The target is a ChrR-like cupin domain-containing protein from Pseudomonadota; cupins are built around a small beta-barrel. The binder is a 77-residue miniprotein. Here are the two sequences.

Target: MNSNLAALSVVFAIGCLGSSTGWAEPGDYIMVTPKDIKWADNPALPKGAKTAVIQGDPKVGPYIVRVKLPPNYIIPAHTHPDERTVTVISGTWYHGDGDKFDAAKLHEFPAGSIFGEGHVRHFGASKGTEVILQVEGPGPNGIDYVNPADDPRKK
Starting binder: SALSDELFEVQAKLVGKDKLRDPKTGQLLTEFDEDGNPKLTPEEQKEMEDAMDPEDRAAFRRYLELRRLVAAERKAA

Structure prediction before any mutation:
């Protein structure tokens, strides 16, 4: 029994997703190969990071973004406004929880790894390889540094 | 590589001790050219070194050397 029995009379009119506007058009679907990705500098991260929006609007709602990080790169301790899922697409990312960067607290996440992050204070690093991460969350995407001096937006 | 592993360890030590701040901005030093040289003037580098005790200064100098060695290693690969 669906919880929608009481909504059956109303849901019947809504039962076909998108039916009032017709079926999905080409371009309603994500169709992105690596060559299609448009990388841009991310002023909210230490210099060298690139970000690409794959789907959605990260400022306001659900999103898929990719982050490209150079080798030997560190993101100091920070939090995010949403709880999100990170997938390591290529390279190896190192991620740990804490108020301040501490290599002894890093865990290794090679390509194919999946982990969560959000409101718990955390930090990350790359070693000798470029790293590409995919981040998916409900939004808004953002970053708040534990030490304000670490925020590249604050000059 | 062994150089890349050493670079990570030295970098992590210095960042953990808050010793890798660009004196002009107060932000983490992250910009290096393709040869591994930091985007610092000689005066800025001297300011950083002068503010460090001898142990940290030695680690910082090794860090800069490792940045260059790793950059060269990557070009050779």
């Amino acid at each position: 029994m669906n919880s929608n029995l009481a909504a059956l009379s109303v849901v019947f009119a809504i039962g076909c997703l998108g039916s009032s506007t017709g079926w999905a058009e080409p371009g309603d679907y994500i169709m992105v190969t690596p060559k299609d990705i448009k990388w841009a500098d991310n002023p909210a991260l230490p210099k060298g990071a690139k970000t690409a929006v794959i789907q959605g609007d990260p400022k306001v709602g659900p999103y898929i973004v990719r982050v490209k990080l150079p080798p030997n790169y560190i993101i100091p301790a920070h939090t995010h406004p949403d709880e999100r899922t990170v997938t390591v697409i290529s390279g190896t990312w190192y991620h740990g929880d804490g108020d301040k960067f501490d290599a002894a607290k890093l865990h290794e996440f090679p390509a194919g790894s999946i982990f969560g992050e959000g409101h718990v204070r955390h930090f990350g690093a790359s070693k000798g390889t470029e790293v590409i991460l995919q981040v998916e969350g409900p939004g808004p995407n953002g970053i708040d540094y534990v030490n304000p001096a670490d925020d590249p937006r604050k000059k | 590589s062994a150089l890349s592993d050493e670079l990570f360890e030295v970098q992590a030590k210095l960042v953990g001790k808050d010793k890798l701040r660009d004196p002009k901005t107060g932000q983490l030093l992250t910009e290096f050219d393709e040869d591994g040289n930091p985007k610092l003037t000689p005066e800025e580098q001297k300011e950083m070194e002068d503010a460090m005790d001898p142990e940290d200064r030695a680690a910082f100098r090794r860090y800069l050397e490792l940045r260059r060695l790793v950059a060269a290693e990557r070009k050779a690969a």

The target's site is mostly loops, with some strand and a little helix. It mixes greasy residues (Ile74, Phe101, Leu106), lysines (Lys47, Lys100, Lys127, Lys155), an acid (Asp150) and the polar Asn72. The binder meets it with helix 1, the loop after it, and helix 3. All structures and verdicts on binding here are computed; none has been measured. Each design below is compared with the baseline, the best design up to that point.

What happens with glutamate in place of Phe8, on helix 1, and serine in place of Gly26, in the loop? Predicted affinity decreases greatly, so the baseline stays. In the baseline, Phe8 packs against the target's Leu106, Ala125 and Lys127, while Gly26 just grazes Ala149. The model finds no trustworthy placement for the new design, so its contacts cannot be read. Putting a charge where a greasy ring sat is a likely problem, but the two swaps are not separated.

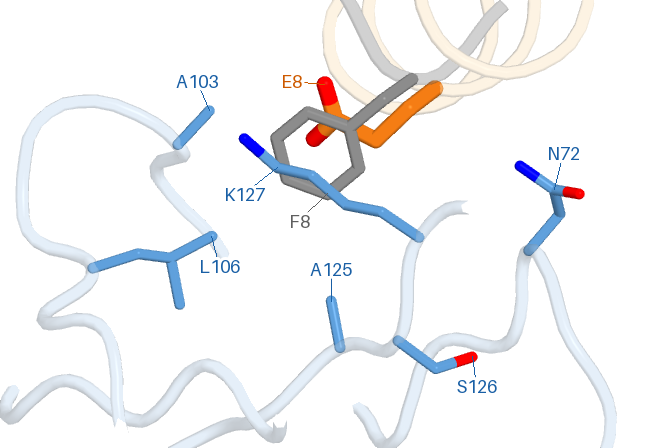
Glutamate in place of Phe8, near the target's Leu106, Ala125 and Lys127; the old side chain is gray, the new one orange and the target's residues blue. Here and below, any dashes link polar atoms that lie close in one sampled model; the text follows the consensus of the predictions, so the two can differ.

What do two loop swaps do together: threonine in place of Leu28 and glycine in place of Glu31? This design is less likely to bind, by the model, and the baseline is kept. Leu28 packs on the target's Ile74; Thr28 instead hydrogen-bonds to Asp150. Glu31 packs on Lys47, which Gly31 hardly reaches. New hydrogen bonds from Arg21 and Thr30 don't rescue the prediction. Perhaps lost greasy and charged contacts cost more than the new polar ones return.

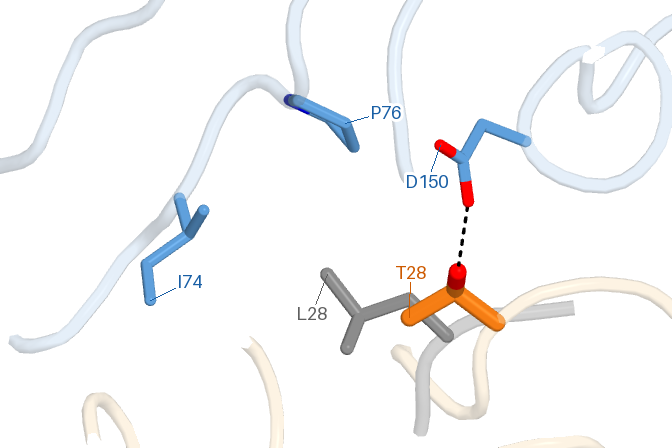
Threonine in place of Leu28, with the target's Ile74, Pro76 and Asp150.

How does the model judge isoleucine in place of Val15, on helix 1, combined with valine in place of Leu28? The pair is predicted to be strongly deleterious, and the baseline carries on. Ile15 keeps Val15's packing on the target's Ile74 and Phe101. Val28, however, loses Leu28's packing on Ile74 and only brushes Asp150, and Ser4's hydrogen bond to the backbone of Gly128 disappears. Valine's shorter side chain may explain the lost packing, though either swap could contribute.

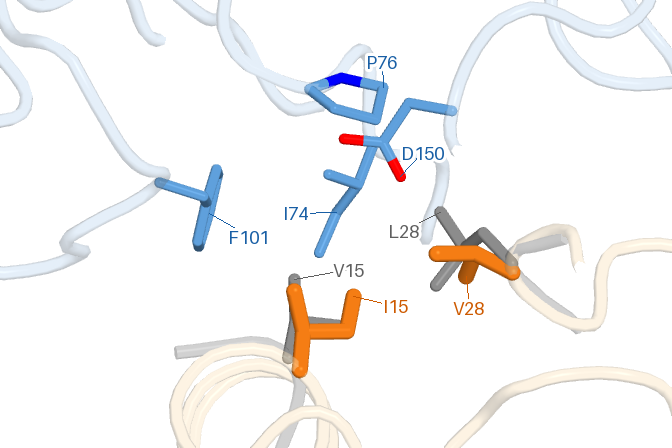
Isoleucine in place of Val15 and valine in place of Leu28, near the target's Ile74 and Phe101.

What if serine takes the place of Leu7, on helix 1, and tyrosine that of Arg74, on helix 3? The design underperforms in silico, leaving the baseline as it was. Leu7 packs on the target's Asn72, which Ser7 scarcely meets. Arg74 packs on Pro71 and hydrogen-bonds to Asn72 and to the backbone of Gly128; Tyr74 holds no steady contact. Tyrosine lacks arginine's positive charge and serine is small and polar, so both swaps are plausible culprits.

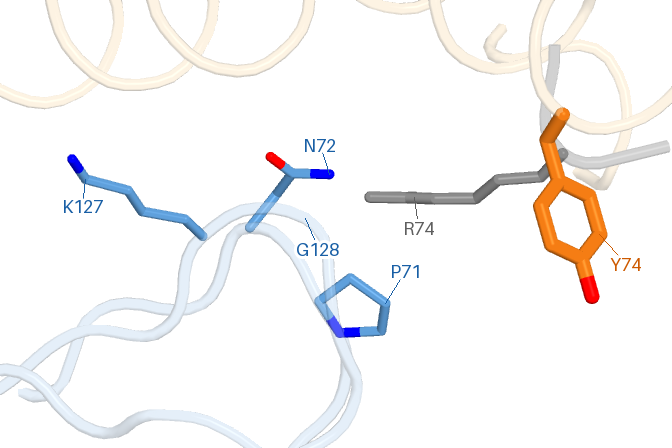
Tyrosine in place of Arg74, with the target's Pro71, Asn72 and Gly128.

Next come two neighbors in the loop: what do serine in place of Thr30 and aspartate in place of Glu31 do? Their combined predicted effect is positive, and this design becomes the baseline. Thr30 only skims the target's Pro46 and Lys47, whereas Ser30 hydrogen-bonds to the backbone of Lys47. Asp31 keeps Glu31's packing on Lys47 and adds a salt bridge with it. An acid beside a lysine is a sensible match, but the gain belongs to the pair.

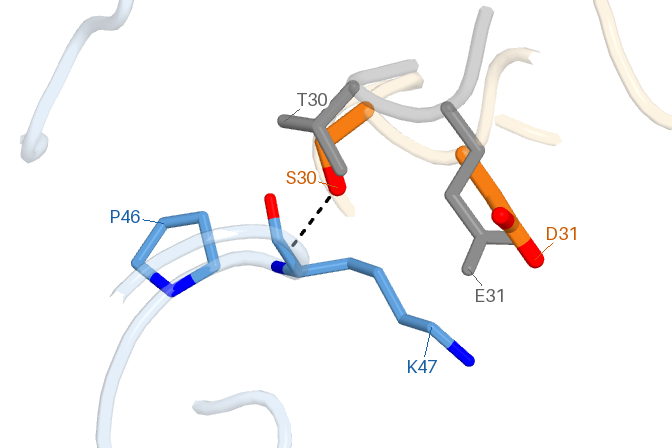
Serine in place of Thr30 and aspartate in place of Glu31, beside the target's Pro46 and Lys47.

What does glutamate do in place of Leu7, with valine again in place of Leu28? The design is far less likely to bind, by the model, so both swaps are dropped. Glu7 still packs on the target's Asn72 and even adds a hydrogen bond to it. Yet Val28 loses Leu28's packing on Ile74 and Pro76, and hydrogen bonds from Ser30, Arg67 and Arg74 vanish. One new polar contact evidently doesn't make up for these losses in the model, but the swaps' shares are unknown.

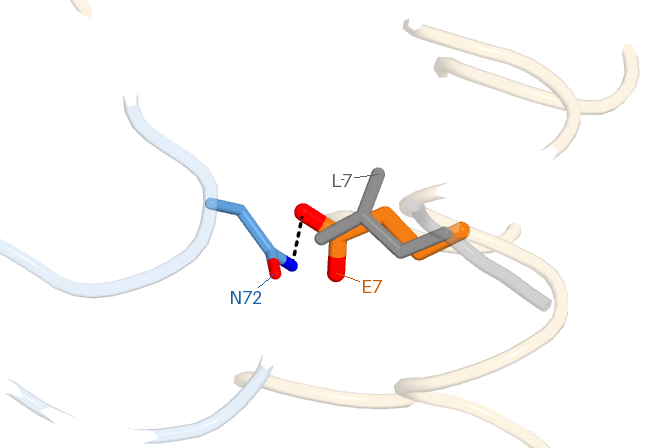
Glutamate in place of Leu7, facing the target's Asn72.

How does the baseline respond to leucine in place of Gln11, on helix 1, and lysine in place of Thr25, in the loop? Predicted affinity falls sharply, and the baseline is unchanged. Gln11 hydrogen-bonds to the backbone of the target's Asn72 and packs on Ile74; Thr25 has no steady contact. The new design gets no dependable pose. Leucine cannot make glutamine's side-chain hydrogen bond, which may matter, but the lysine is a second suspect.

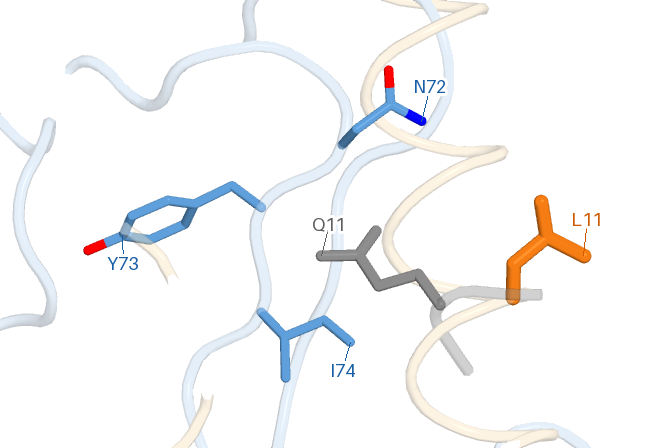
Leucine in place of Gln11, laid onto the earlier design's pose, near the target's Asn72 and Ile74.

What does tyrosine in place of Leu7 do by itself? The swap is predicted to be highly deleterious, and the baseline keeps its leucine. Tyr7 still packs on the target's Asn72, as Leu7 does. Elsewhere, though, Ser30 and Arg67 lose their hydrogen bonds and Asp31 its packing on Lys47. Tyrosine's greater bulk may disturb the fit, although the local contact alone doesn't show it.

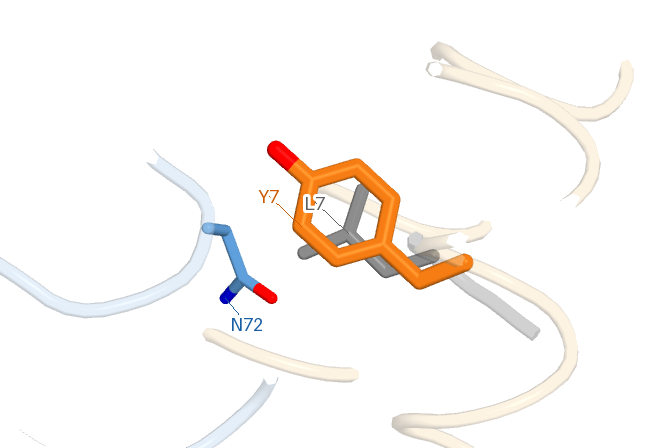
Tyrosine in place of Leu7, against the target's Asn72.

And valine in place of Gly26, also on its own? It underperforms in silico, so Gly26 stays in the baseline. Gly26 just touches the target's Ala149; Val26 lightly touches Ala149 and Asp150. Phe8 gains packing on Phe101 and Ala103, and Ser4 a hydrogen bond to Asn72, but Gln27 loses its contacts with Asp151 and Pro152, and Leu28 its packing on Ile74. A side chain where glycine has none may crowd this loop.

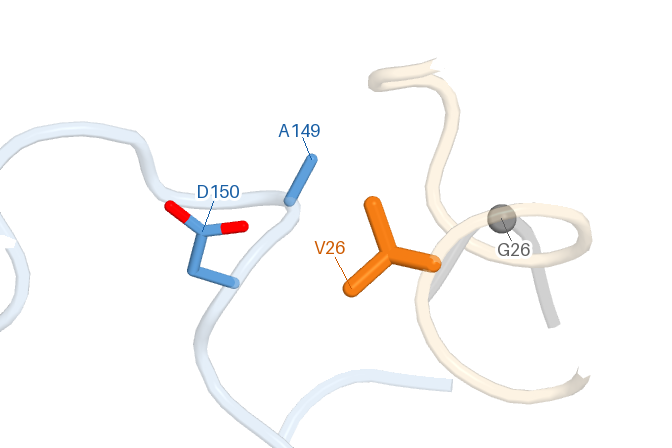
Valine in place of Gly26, with the old binder laid onto the new pose, near the target's Ala149 and Asp150.

What comes of leucine in place of Gln27, in the same loop? Predicted affinity increases, and Leu27 joins the baseline. Gln27 hydrogen-bonds to the backbone of the target's Asp151 and Lys154 and packs on Pro152. Leu27 gives up those hydrogen bonds but packs on both Asp150 and Pro152, while Phe8 gains packing on Leu106. As a lone swap, it suggests that greasy contact is worth more here than glutamine's polar reach.

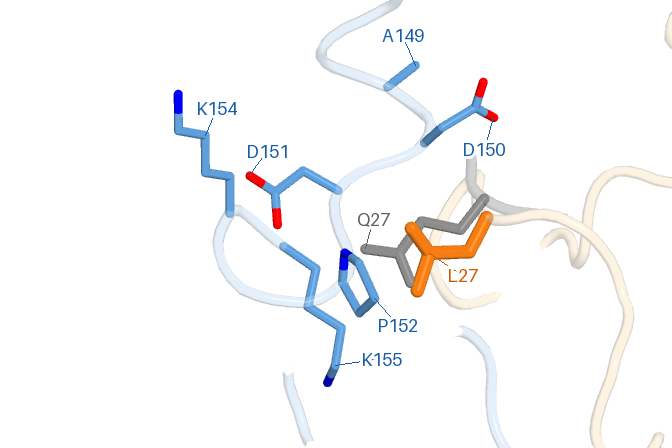
Leucine in place of Gln27, with the target's Asp150, Asp151, Pro152 and Lys154.

How do isoleucine in place of Leu7 and leucine in place of Phe8 fare together? The model rates this design far less likely to bind, and the baseline stands. Ile7 still packs on the target's Asn72. Leu8 touches Phe101 and Lys127 but loses Phe8's packing on Leu106 and Ala125. Asp5 gains a salt bridge with Lys127, and Val15 loses its packing on Ile74. The missing aromatic ring may hurt, but Ile7 cannot be cleared.

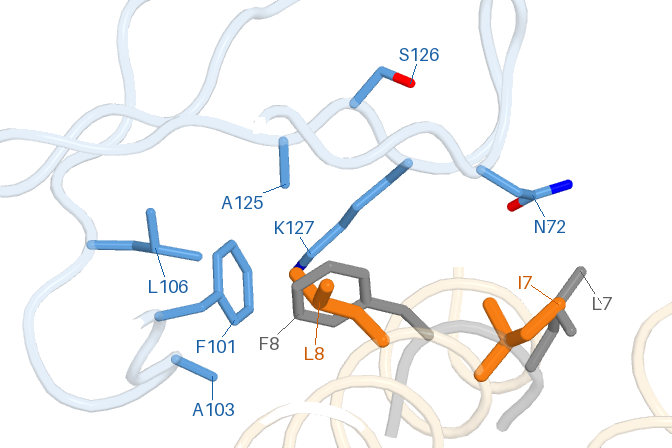
Isoleucine in place of Leu7 and leucine in place of Phe8, among the target's Asn72, Phe101, Leu106 and Lys127.

What if leucine in place of Phe8 is paired with glutamate in place of Gln11? The predicted effect is negative, so neither swap is kept. Leu8 packs on the target's Phe101, Ala125 and Lys127, but not Leu106. Glu11 still packs on Ile74 yet loses Gln11's hydrogen bond to the backbone of Asn72. Asp5 again gains a salt bridge with Lys127, without rescuing the design. Losing a ring and a neutral polar group may both count.

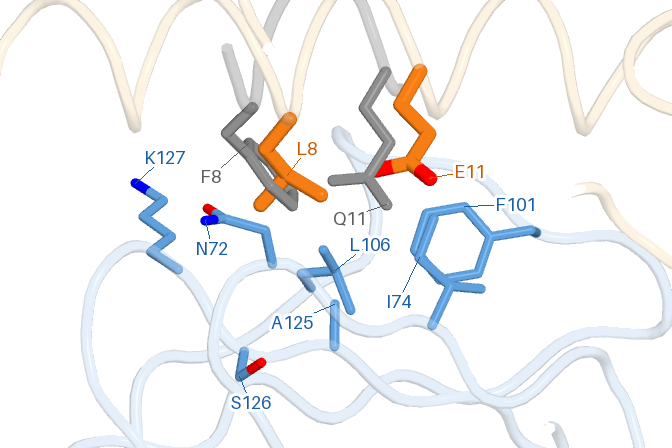
Leucine in place of Phe8 and glutamate in place of Gln11, near the target's Asn72, Ile74, Phe101 and Lys127.

What do isoleucine in place of Leu27 and tyrosine in place of Arg74 bring? Together they are predicted to be deleterious, and the baseline is retained. Ile27 keeps Leu27's packing on the target's Asp150 and Pro152. Tyr74 loses Arg74's hydrogen bond to Asn72 and hardly meets Pro71; Ser4 also loses its hydrogen bond to the backbone of Gly128. The contacts point toward losing arginine's charged, polar end, but don't prove it.

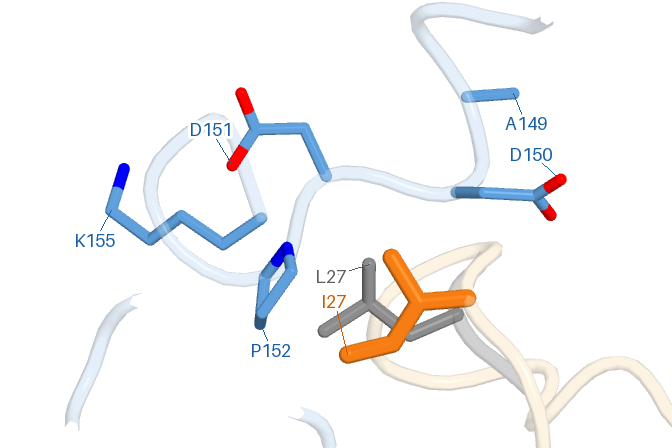
Isoleucine in place of Leu27, beside the target's Asp150 and Pro152.

How does helix 1 take proline in place of Ser4 and tryptophan in place of Phe8? This design outperforms the baseline in silico and replaces it. Pro4 gives up Ser4's hydrogen bond to the backbone of the target's Gly128 and makes no steady contact. Trp8 keeps Phe8's packing on Leu106, Ala125 and Lys127 and adds Phe101, while Gln11 gains contact with the Asn72 side chain. Tryptophan's larger aromatic surface fits the added packing, but proline's share remains open.

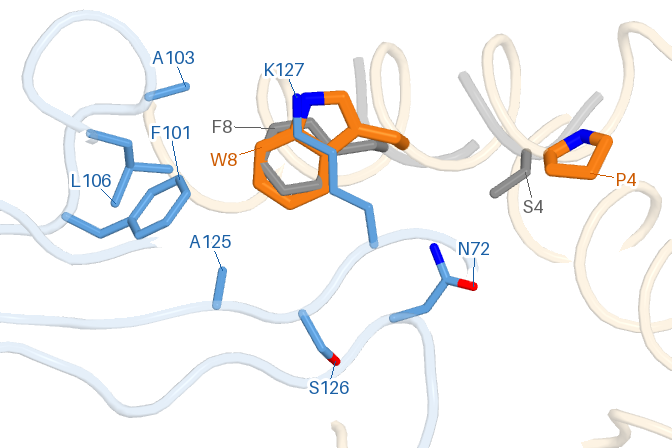
Proline in place of Ser4 and tryptophan in place of Phe8, with the target's Phe101, Leu106, Ala125 and Lys127.

What follows from asparagine in place of Leu7 and alanine in place of Arg67, on helix 3? Predicted affinity drops by a large margin, and the baseline holds. Leu7 packs on the target's Asn72, and Arg67 hydrogen-bonds to that residue's backbone. The altered design has no reliable pose to compare. Alanine cannot make arginine's side-chain hydrogen bond, and asparagine is less greasy than leucine; either could be at fault.

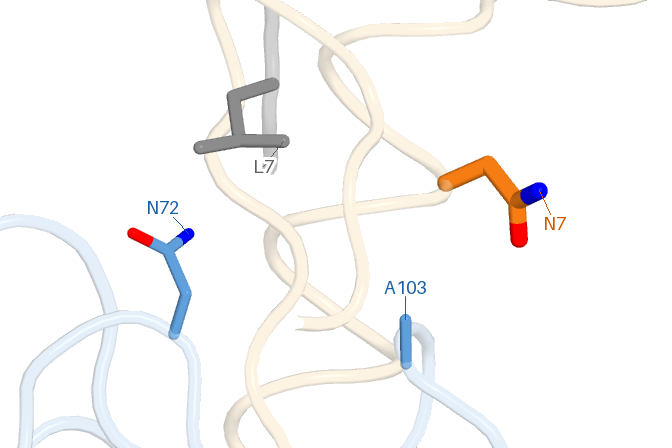
Asparagine in place of Leu7, laid onto the earlier design's pose, near the target's Asn72.

And asparagine in place of Leu7 with Arg67 left alone? By the model, it is much less likely to bind, and Leu7 remains in the baseline. Leu7's packing on the target's Asn72 is again replaced by a placement too uncertain to read. This lone swap is enough for a large predicted loss. Since asparagine is close to leucine in size, polarity is the likelier trouble.

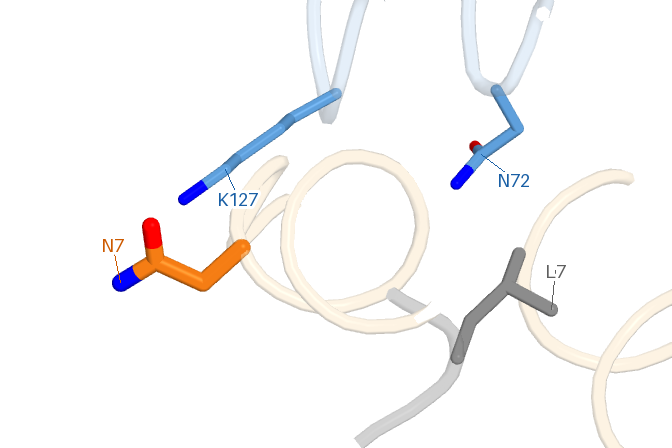
Asparagine in place of Leu7 as a single swap, laid onto the earlier design's pose, with the target's Asn72 and Lys127.

What do phenylalanine in place of Trp8 and glycine in place of Thr25 do? The pair is predicted to be strongly deleterious, so the baseline is kept. Phe8 packs on the target's Leu106 and Lys127 but loses Trp8's contacts with Phe101 and Ala125. Thr25 packs on Lys155 and hydrogen-bonds to it through its own backbone; Gly25 only grazes Ala149. Gln11 loses its contacts with the Asn72 side chain too. Less aromatic surface and a missing side chain may both contribute.

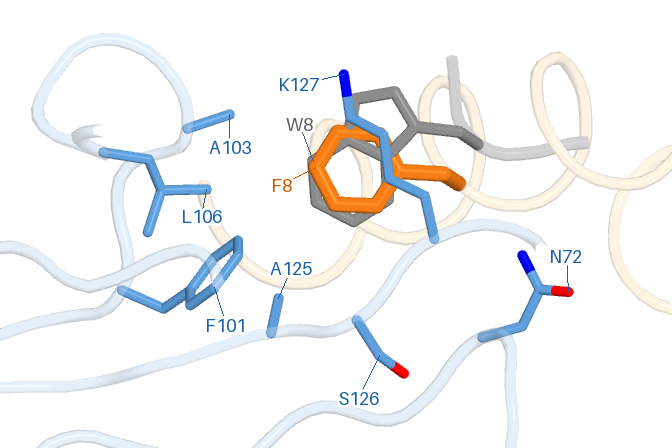
Phenylalanine in place of Trp8, near the target's Phe101, Leu106, Ala125 and Lys127.

The best design overall is therefore the one with Pro4, Trp8, Leu27, Ser30 and Asp31, predicted to bind far better than the starting binder.

Final binder: SALPDELWEVQAKLVGKDKLRDPKTGLLLSDFDEDGNPKLTPEEQKEMEDAMDPEDRAAFRRYLELRRLVAAERKAA

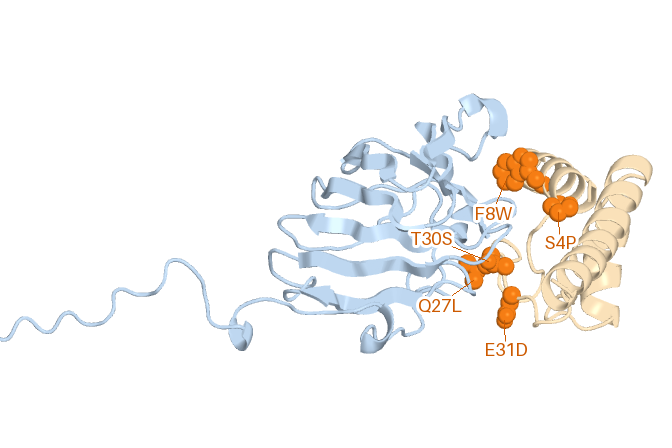
The whole final complex, with the target pale blue, the binder pale orange, and the side chains that differ from the start shown as orange spheres.

What does this target want from a binder? The predictions favor a large aromatic at position 8, against the target's Phe101, Leu106, Ala125 and Lys127. Tryptophan is in the best design, while glutamate and leucine appear only in losing ones, always with a partner swap. Position 7, against Asn72, favors leucine: tyrosine and asparagine each lose heavily alone, and serine, glutamate and isoleucine lose in company. Position 11 favors glutamine, which can both hydrogen-bond to Asn72 and pack on Ile74.

In the loop, leucine at position 27 gains on its own beside Asp150 and Pro152, and glycine at 26 is favored over valine. Leucine at 28 suits Ile74 and Pro76, though its replacements were never tested alone. Serine at 30 and aspartate at 31 suit Lys47 as a pair. On helix 3, arginines at 67 and 74 reach Asn72, and designs without either one score worse in the model, always with another swap present. The predictions advise against putting polar or bulkier groups at position 7, trimming the aromatic at 8, or counting on one new hydrogen bond or salt bridge to repay lost packing.